Biochemist: The target is a Paenibacillaceae protein containing a nitrile hydratase alpha/thiocyanate hydrolase gamma domain.

Its sequence, possibly a single domain: MSKGEQLRQQIIQKAWADPAFKQLLLSDPRKALKEAFQIDVPPHIQLETLEETDSRYYLVIPPNPSTAIRNASDANVRAEW

The starting antibody Fv, numbered sequentially along each chain: VH: QVQLQESGPGLVKPSETLSLTCTVSGFSDDSYHWHWVRQAPGKGLEWLGVIYYDGRTTYNTPFTSRLTISVDTSKNQFSLKLSSVTAADTAVYYCARSKSFVIKHWGQGTLVTVSS VL: EIVLTQSPDFQSVTPKEKVTITCRASQSVFLFPHWYQQKPDQSPKLLIKHISSRASGIPSRFSGSGSGTDFTLTINSLEAEDAATYYCQQSFATPRTFGQGTKLEIK

Folding the sequences together gives this model.
Amino acid sequence: MSKGEQLRQQIIQKAWADPAFKQLLLSDPRKALKEAFQIDVPPHIQLETLEETDSRYYLVIPPNPSTAIRNASDANVRAEW
Amino acid sequence: QVQLQESGPGLVKPSETLSLTCTVSGFSDDSYHWHWVRQAPGKGLEWLGVIYYDGRTTYNTPFTSRLTISVDTSKNQFSLKLSSVTAADTAVYYCARSKSFVIKHWGQGTLVTVSS
Amino acid sequence: EIVLTQSPDFQSVTPKEKVTITCRASQSVFLFPHWYQQKPDQSPKLLIKHISSRASGIPSRFSGSGSGTDFTLTINSLEAEDAATYYCQQSFATPRTFGQGTKLEIK
Repeated sequence: MSKGEQLRQQIIQKAWADPAFKQLLLSDPRKALKEAFQIDVPPHIQLETLEETDSRYYLVIPPNPSTAIRNASDANVRAEW
Repeated sequence: QVQLQESGPGLVKPSETLSLTCTVSGFSDDSYHWHWVRQAPGKGLEWLGVIYYDGRTTYNTPFTSRLTISVDTSKNQFSLKLSSVTAADTAVYYCARSKSFVIKHWGQGTLVTVSS
Repeated sequence: EIVLTQSPDFQSVTPKEKVTITCRASQSVFLFPHWYQQKPDQSPKLLIKHISSRASGIPSRFSGSGSGTDFTLTINSLEAEDAATYYCQQSFATPRTFGQGTKLEIK
């Protein structure tokens, strides 16, 4: 598990263990992360948190990796020729 | 620079309500949270609960039915009420202040004895 | 509820010696263990926050370490004024909990 995944899991586990932290994380995630984990989110980053339930889920669509995977798509075309 | 001072009766009869006030002086930052912690004679520290700057409260499990923590911002005070006390509630009671998940400032403590 | 178990309960120590106090949590408390010192008839005083960060005004002979469930307070060269009871505390989960305390006395 990467350090980023480990941190995300710690944040989630704290929210489960500490309802007051969970409420702060949902309402002001920048402040929650700074105070609990000493994480400074750069000011140009917009950070939101969402709570899933048994009947509400979120499908997260990340940015199209075509700028990062453009070379992979090009490699596939090249491999055909 | 911040000072916390507990006040209230030192003697409470069994089955009555223990009532304490913590007066806060010095610093006025609104990011702080306010705790009550107690220590029975010769025993360790026991966390009772917290009131957050936004007025939400959280209580330790054994006390959820008996404990009320409240704040009076006009008097810079927060208070504790513990109902239906027994001899087991005899302790030194501390008020305390936290920020960033750390309790840093403590009152001097006040002994409350529960006795007939 | 997260139970914090300290070891030892009591220790009699000679000045200048190194003292180690351990705290074991019943589950991981991540970055949220803290250490307090309480001298007789006094309020607790914060020593170490967030595993290893000394509070303002705390001498460098005090240090904290550990991870996960196992945490240690170390006093590198004990001084007479360090005779006190020491508590670990966790603020990871509600309810917040303290260890049972470790009393240090000077020989």

Where do they meet?

Structural biologist: On a mostly helical surface. The light chain lies along target Q10, Q13, K14 and A17, the heavy chain reaches A20, Q23 and E35, and both touch K14 and A36. All structures and binding outcomes here are predictions from modelled interfaces, not measurements.

Biochemist: Heavy-chain S100, in CDR-H3, grazes target E35. What does S100T do?

Structural biologist: It makes a poorer predicted binder than the start. The variant cannot be placed reliably; perhaps this spot has little room for a branched side chain.

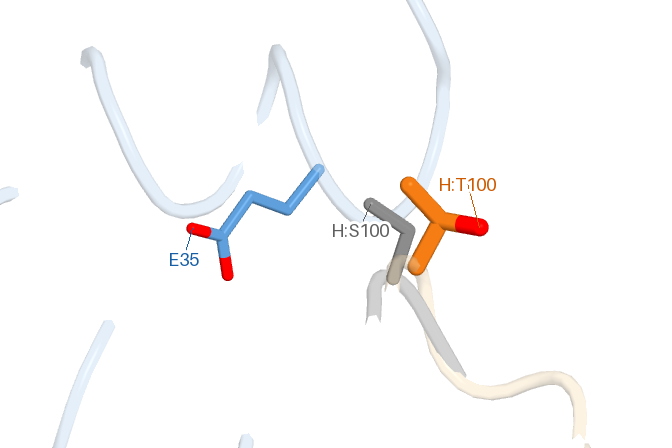
Heavy-chain S100T beside target E35, with the old side chain gray, the new one orange and the target blue. The close-ups each come from a single predicted structure, whose polar contacts are dashed; the text follows the consensus of the predictions, so the two can differ.

Biochemist: Light-chain T94, in CDR-L3, hydrogen-bonds with target A17, backbone to backbone. What about T94K?

Structural biologist: It scores below the start, with no dependable binding geometry. Lysine could make the same backbone bond, so its length or charge may be responsible.

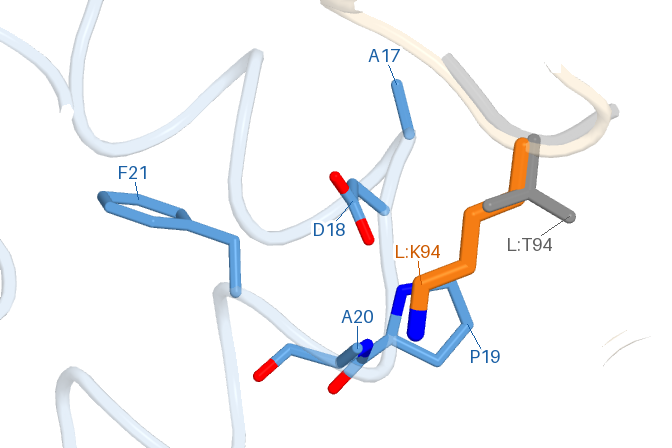
Light-chain T94K, overlaid on the earlier pose, near target A17, D18 and P19.

Biochemist: And light-chain F30L, where the CDR-L1 ring rests on target Q10?

Structural biologist: The modelled interface improves, making this the running best. Leucine still lies against Q10. A smaller hydrophobic group may fit more comfortably, but the contacts don't explain the gain.

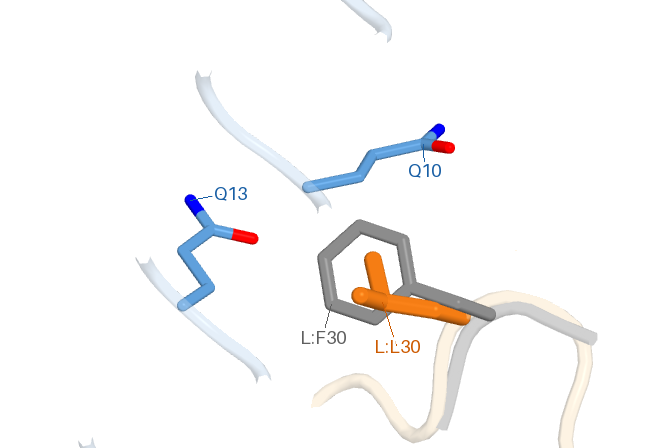
Light-chain F30L beside target Q10 and Q13.

Biochemist: Heavy-chain Y53, in CDR-H2, leans on target K31 and hydrogen-bonds to it. How does Y53H fare?

Structural biologist: It is predicted to be harmless, but isn't kept. Histidine only brushes K31, suggesting that tyrosine's grip there contributes little.

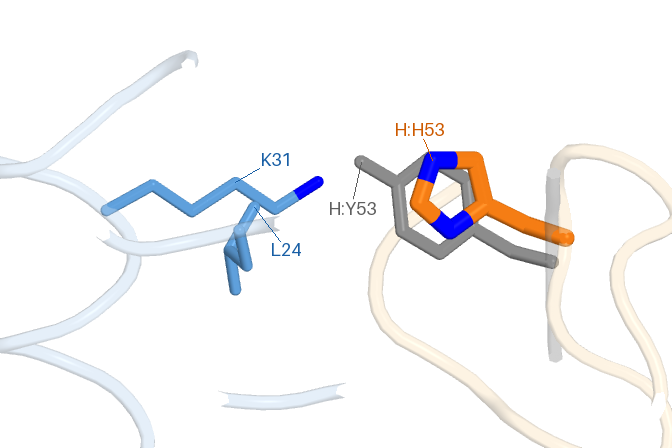
Heavy-chain Y53H beside target L24 and K31.

Biochemist: Take heavy-chain H33V + light-chain F32N, in each chain's first CDR. H33 skims target E35, while F32 sits against K14, A36 and F37.

Structural biologist: The pair scores far below the running best, and its placement is uncertain. Trading a well-packed ring for a small polar amide is a plausible cause, though neither substitution is tested alone.

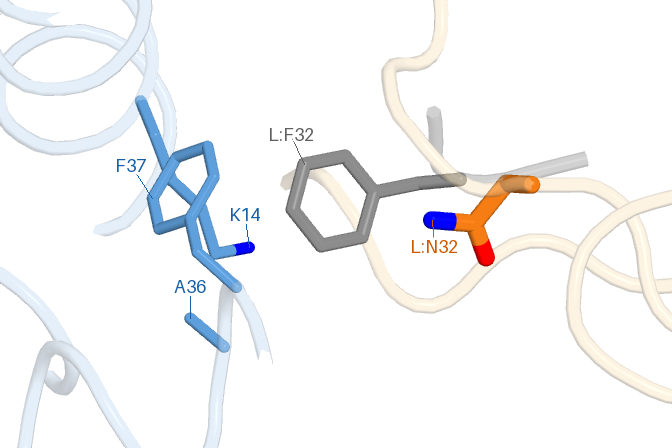
Light-chain F32N beside target K14, A36 and F37.

Biochemist: What of heavy-chain F101R + light-chain R96D? F101, in CDR-H3, contacts target K14, F21, E35 and A36. R96, in CDR-L3, forms a salt bridge with target D18 but lies near the similarly charged K14.

Structural biologist: That is a much poorer predicted binder, without a trustworthy model of the complex. The new arginine might repel K14, and the aspartate D18; their effects can't be separated here.

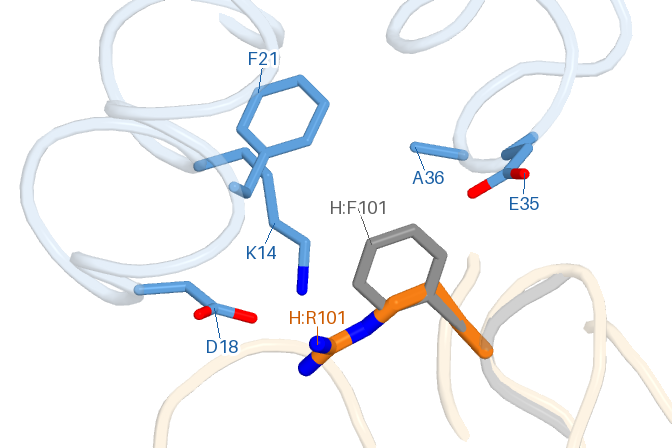
Heavy-chain F101R, overlaid on the earlier pose, near target K14, D18 and E35.

Biochemist: Light-chain F92, in CDR-L3, covers target Q13, K14 and A17, and its backbone hydrogen-bonds to K14. What happens with F92P?

Structural biologist: It is predicted to be very harmful. No clear binding mode emerges. Proline removes the aromatic surface and may also distort the loop.

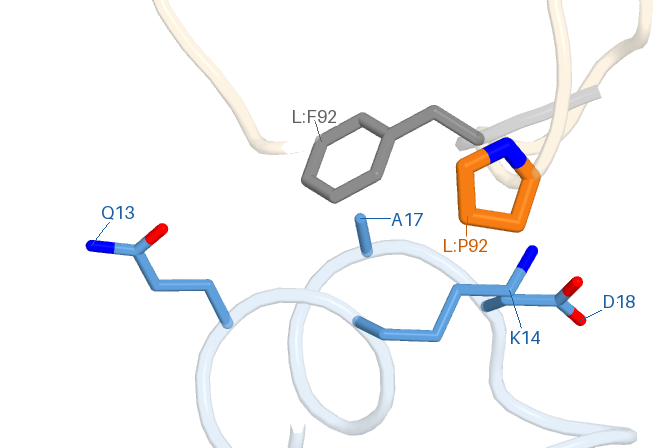
Light-chain F92P, overlaid on the earlier pose, near target Q13, K14 and A17.

Biochemist: How about heavy-chain F101K alone, replacing the ring against target K14, F21, E35 and A36?

Structural biologist: It scores far below the running best and leaves the contacts unresolved. A positive charge beside K14 is probably unwelcome.

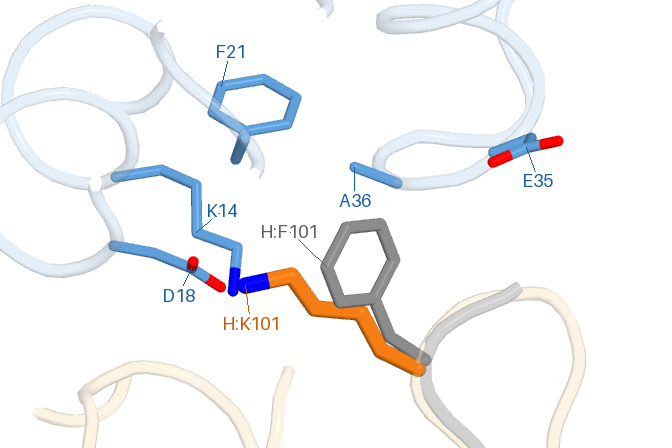
Heavy-chain F101K, overlaid on the earlier pose, near target K14, F21 and A36.

Biochemist: And replacing that same ring through heavy-chain F101E?

Structural biologist: This is a better predicted binder and becomes the running best. Glutamate forms a salt bridge with target K14 and touches A36, though it approaches the negative D18. Light-chain R96 loses both its D18 bridge and its unfavorable closeness to K14. Since lysine and glutamate both remove the ring, the sign of the charge seems decisive.

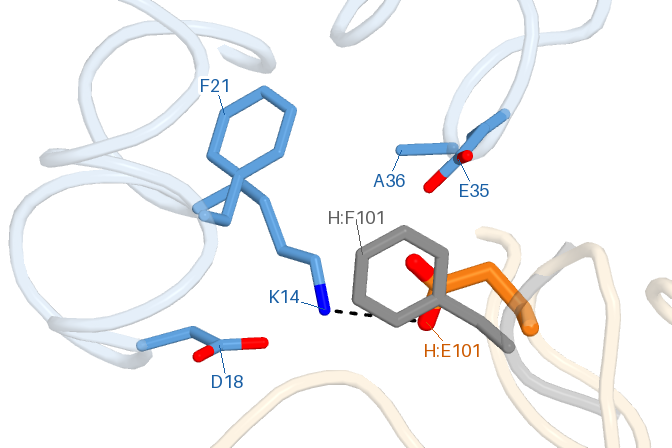
Heavy-chain F101E beside target K14, D18 and A36.

Biochemist: Consider light-chain S53Q + T94S. S53, in CDR-L2, has no consistent partner. T94 has its backbone bond to target A17 and now also hydrogen-bonds to D18.

Structural biologist: Together they are predicted to be helpful, and both carry forward. Q53 hydrogen-bonds to target Q38, and light-chain H50 settles against Q38 too. S94 keeps the A17 bond but loses the one to D18. Glutamine's longer reach may explain the gain, but this trial isolates neither substitution.

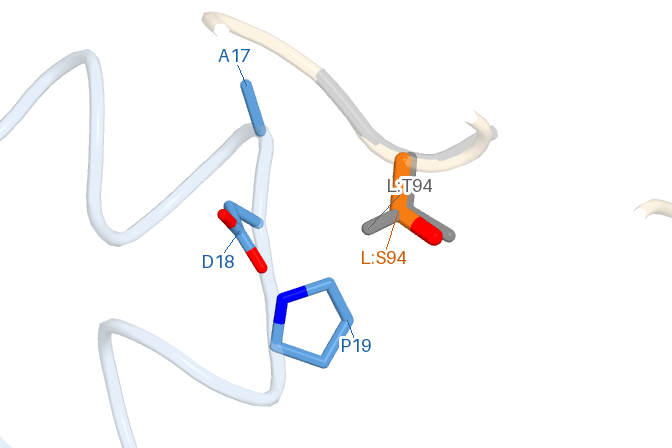
Light-chain T94S beside target A17, D18 and P19.

Biochemist: What about light-chain H50A + S91Y? H50, in CDR-L2, has that Q38 contact, and the backbone of S91, in CDR-L3, hydrogen-bonds to target K14.

Structural biologist: The modelled interface deteriorates sharply, leaving no reliable arrangement. Alanine may give up packing, tyrosine may crowd K14, or both.

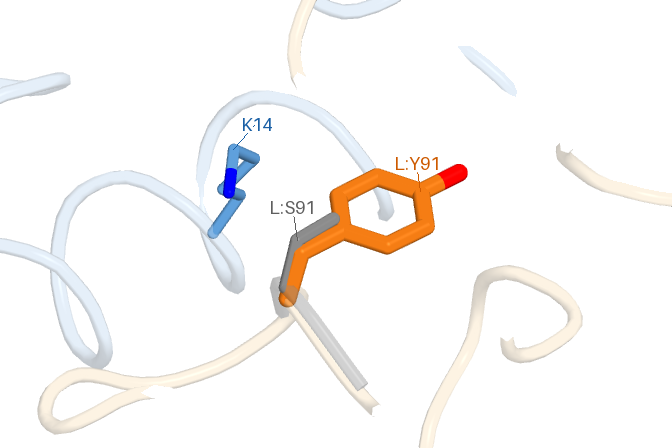
Light-chain S91Y beside target K14.

Biochemist: Heavy-chain T58, in CDR-H2, only just reaches target A20. What does T58F change?

Structural biologist: It scores about level with the running best and isn't adopted. The ring spreads over target P19, A20 and Q23; why that brings no gain is unclear.

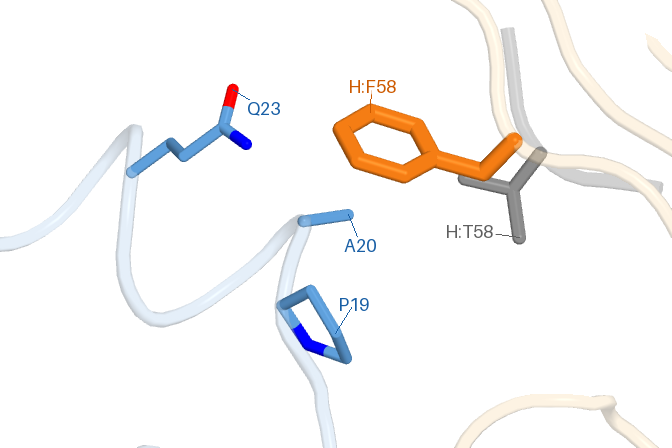
Heavy-chain T58F beside target P19, A20 and Q23.

Biochemist: And light-chain F92S, replacing the ring over target Q13, K14 and A17?

Structural biologist: A far poorer predicted binder results. Serine retains the backbone bond to K14 but loses the packing. Light-chain L30 shifts from target Q10 to K14, while heavy-chain H33 loses a hydrogen bond to target E35 and heavy-chain Y53 its packing against K31. Alongside F92P, this suggests the ring helps seat the whole antibody.

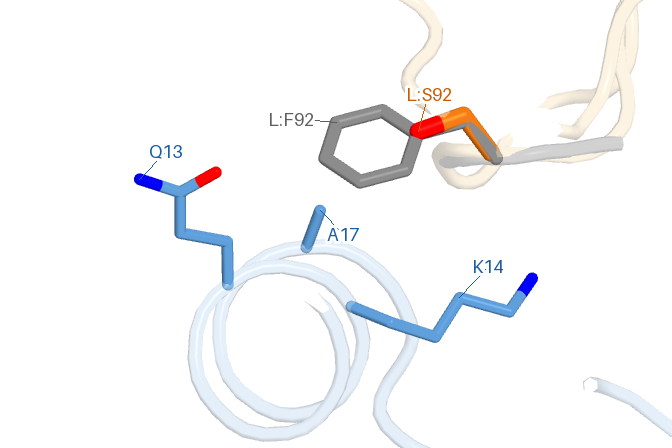
Light-chain F92S beside target Q13, K14 and A17.

Biochemist: Light-chain H50 rests against target Q38. How does H50W do?

Structural biologist: It is predicted to be harmless, with no clear benefit, so histidine stays. Tryptophan keeps the Q38 contact and hydrogen-bonds to the backbone of target A36, while heavy-chain E101 gains a backbone-to-backbone bond with target E35. Either ring seems adequate.

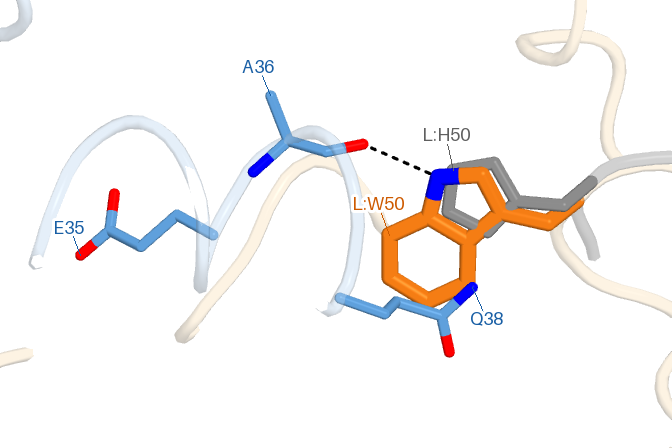
Light-chain H50W beside target E35, A36 and Q38.

Biochemist: What of heavy-chain S100R + light-chain K49S? S100 now nestles against target E35, and K49, in the framework, grazes Q38.

Structural biologist: The modelled interface deteriorates. Arginine hydrogen-bonds to the backbone of target K34 but brings their positive charges close. S49 has no steady partner, and light-chain H50 and Q53 both lose Q38. Repulsion or a shifted CDR-L2 could be responsible; neither substitution can be singled out.

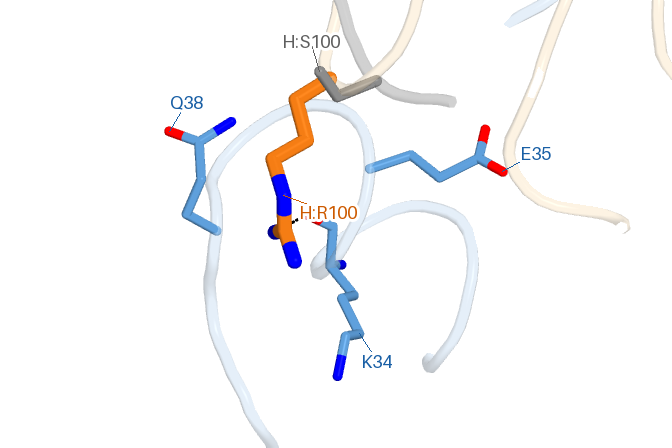
Heavy-chain S100R beside target K34, E35 and Q38.

Biochemist: Which design is best overall?

Structural biologist: The one carrying heavy-chain F101E and light-chain F30L + S53Q + T94S. It is a far better predicted binder than the start, with a confidently modelled interface.

Its sequence: VH: QVQLQESGPGLVKPSETLSLTCTVSGFSDDSYHWHWVRQAPGKGLEWLGVIYYDGRTTYNTPFTSRLTISVDTSKNQFSLKLSSVTAADTAVYYCARSKSEVIKHWGQGTLVTVSS VL: EIVLTQSPDFQSVTPKEKVTITCRASQSVLLFPHWYQQKPDQSPKLLIKHISQRASGIPSRFSGSGSGTDFTLTINSLEAEDAATYYCQQSFASPRTFGQGTKLEIK

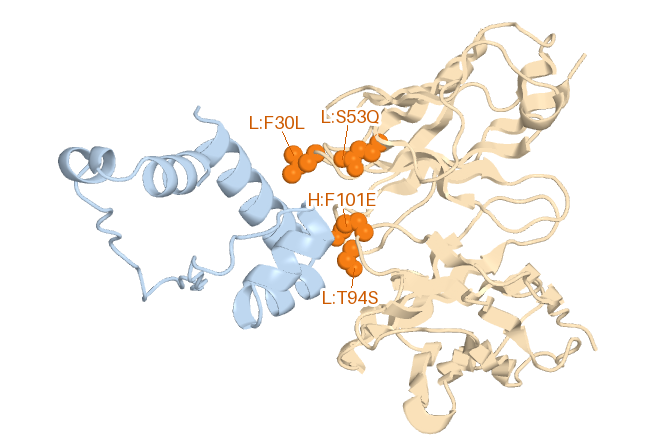
The final complex, with the target pale blue, the binder pale orange and side chains differing from the start as orange spheres.

Biochemist: So what does this target want from a binder?

Structural biologist: The predictions favor surrounding target K14 with an acidic side chain at heavy-chain 101, an aromatic ring at light-chain 92 and probably 32, and backbone hydrogen bonds from light-chain 91 and 92. Around that core they favor leucine at light-chain 30, a small serine at heavy-chain 100 and, as a pair, glutamine at light-chain 53 reaching target Q38 and serine at 94 beside A17. Heavy-chain Y52 and R56 hold target A20 and Q23, though neither is varied.

They argue against positive charge at heavy-chain 101, lysine at light-chain 94, extra bulk at heavy-chain 100 and removing the ring at light-chain 92. Larger aromatics at heavy-chain 58 or light-chain 50 add contacts without improving predicted binding.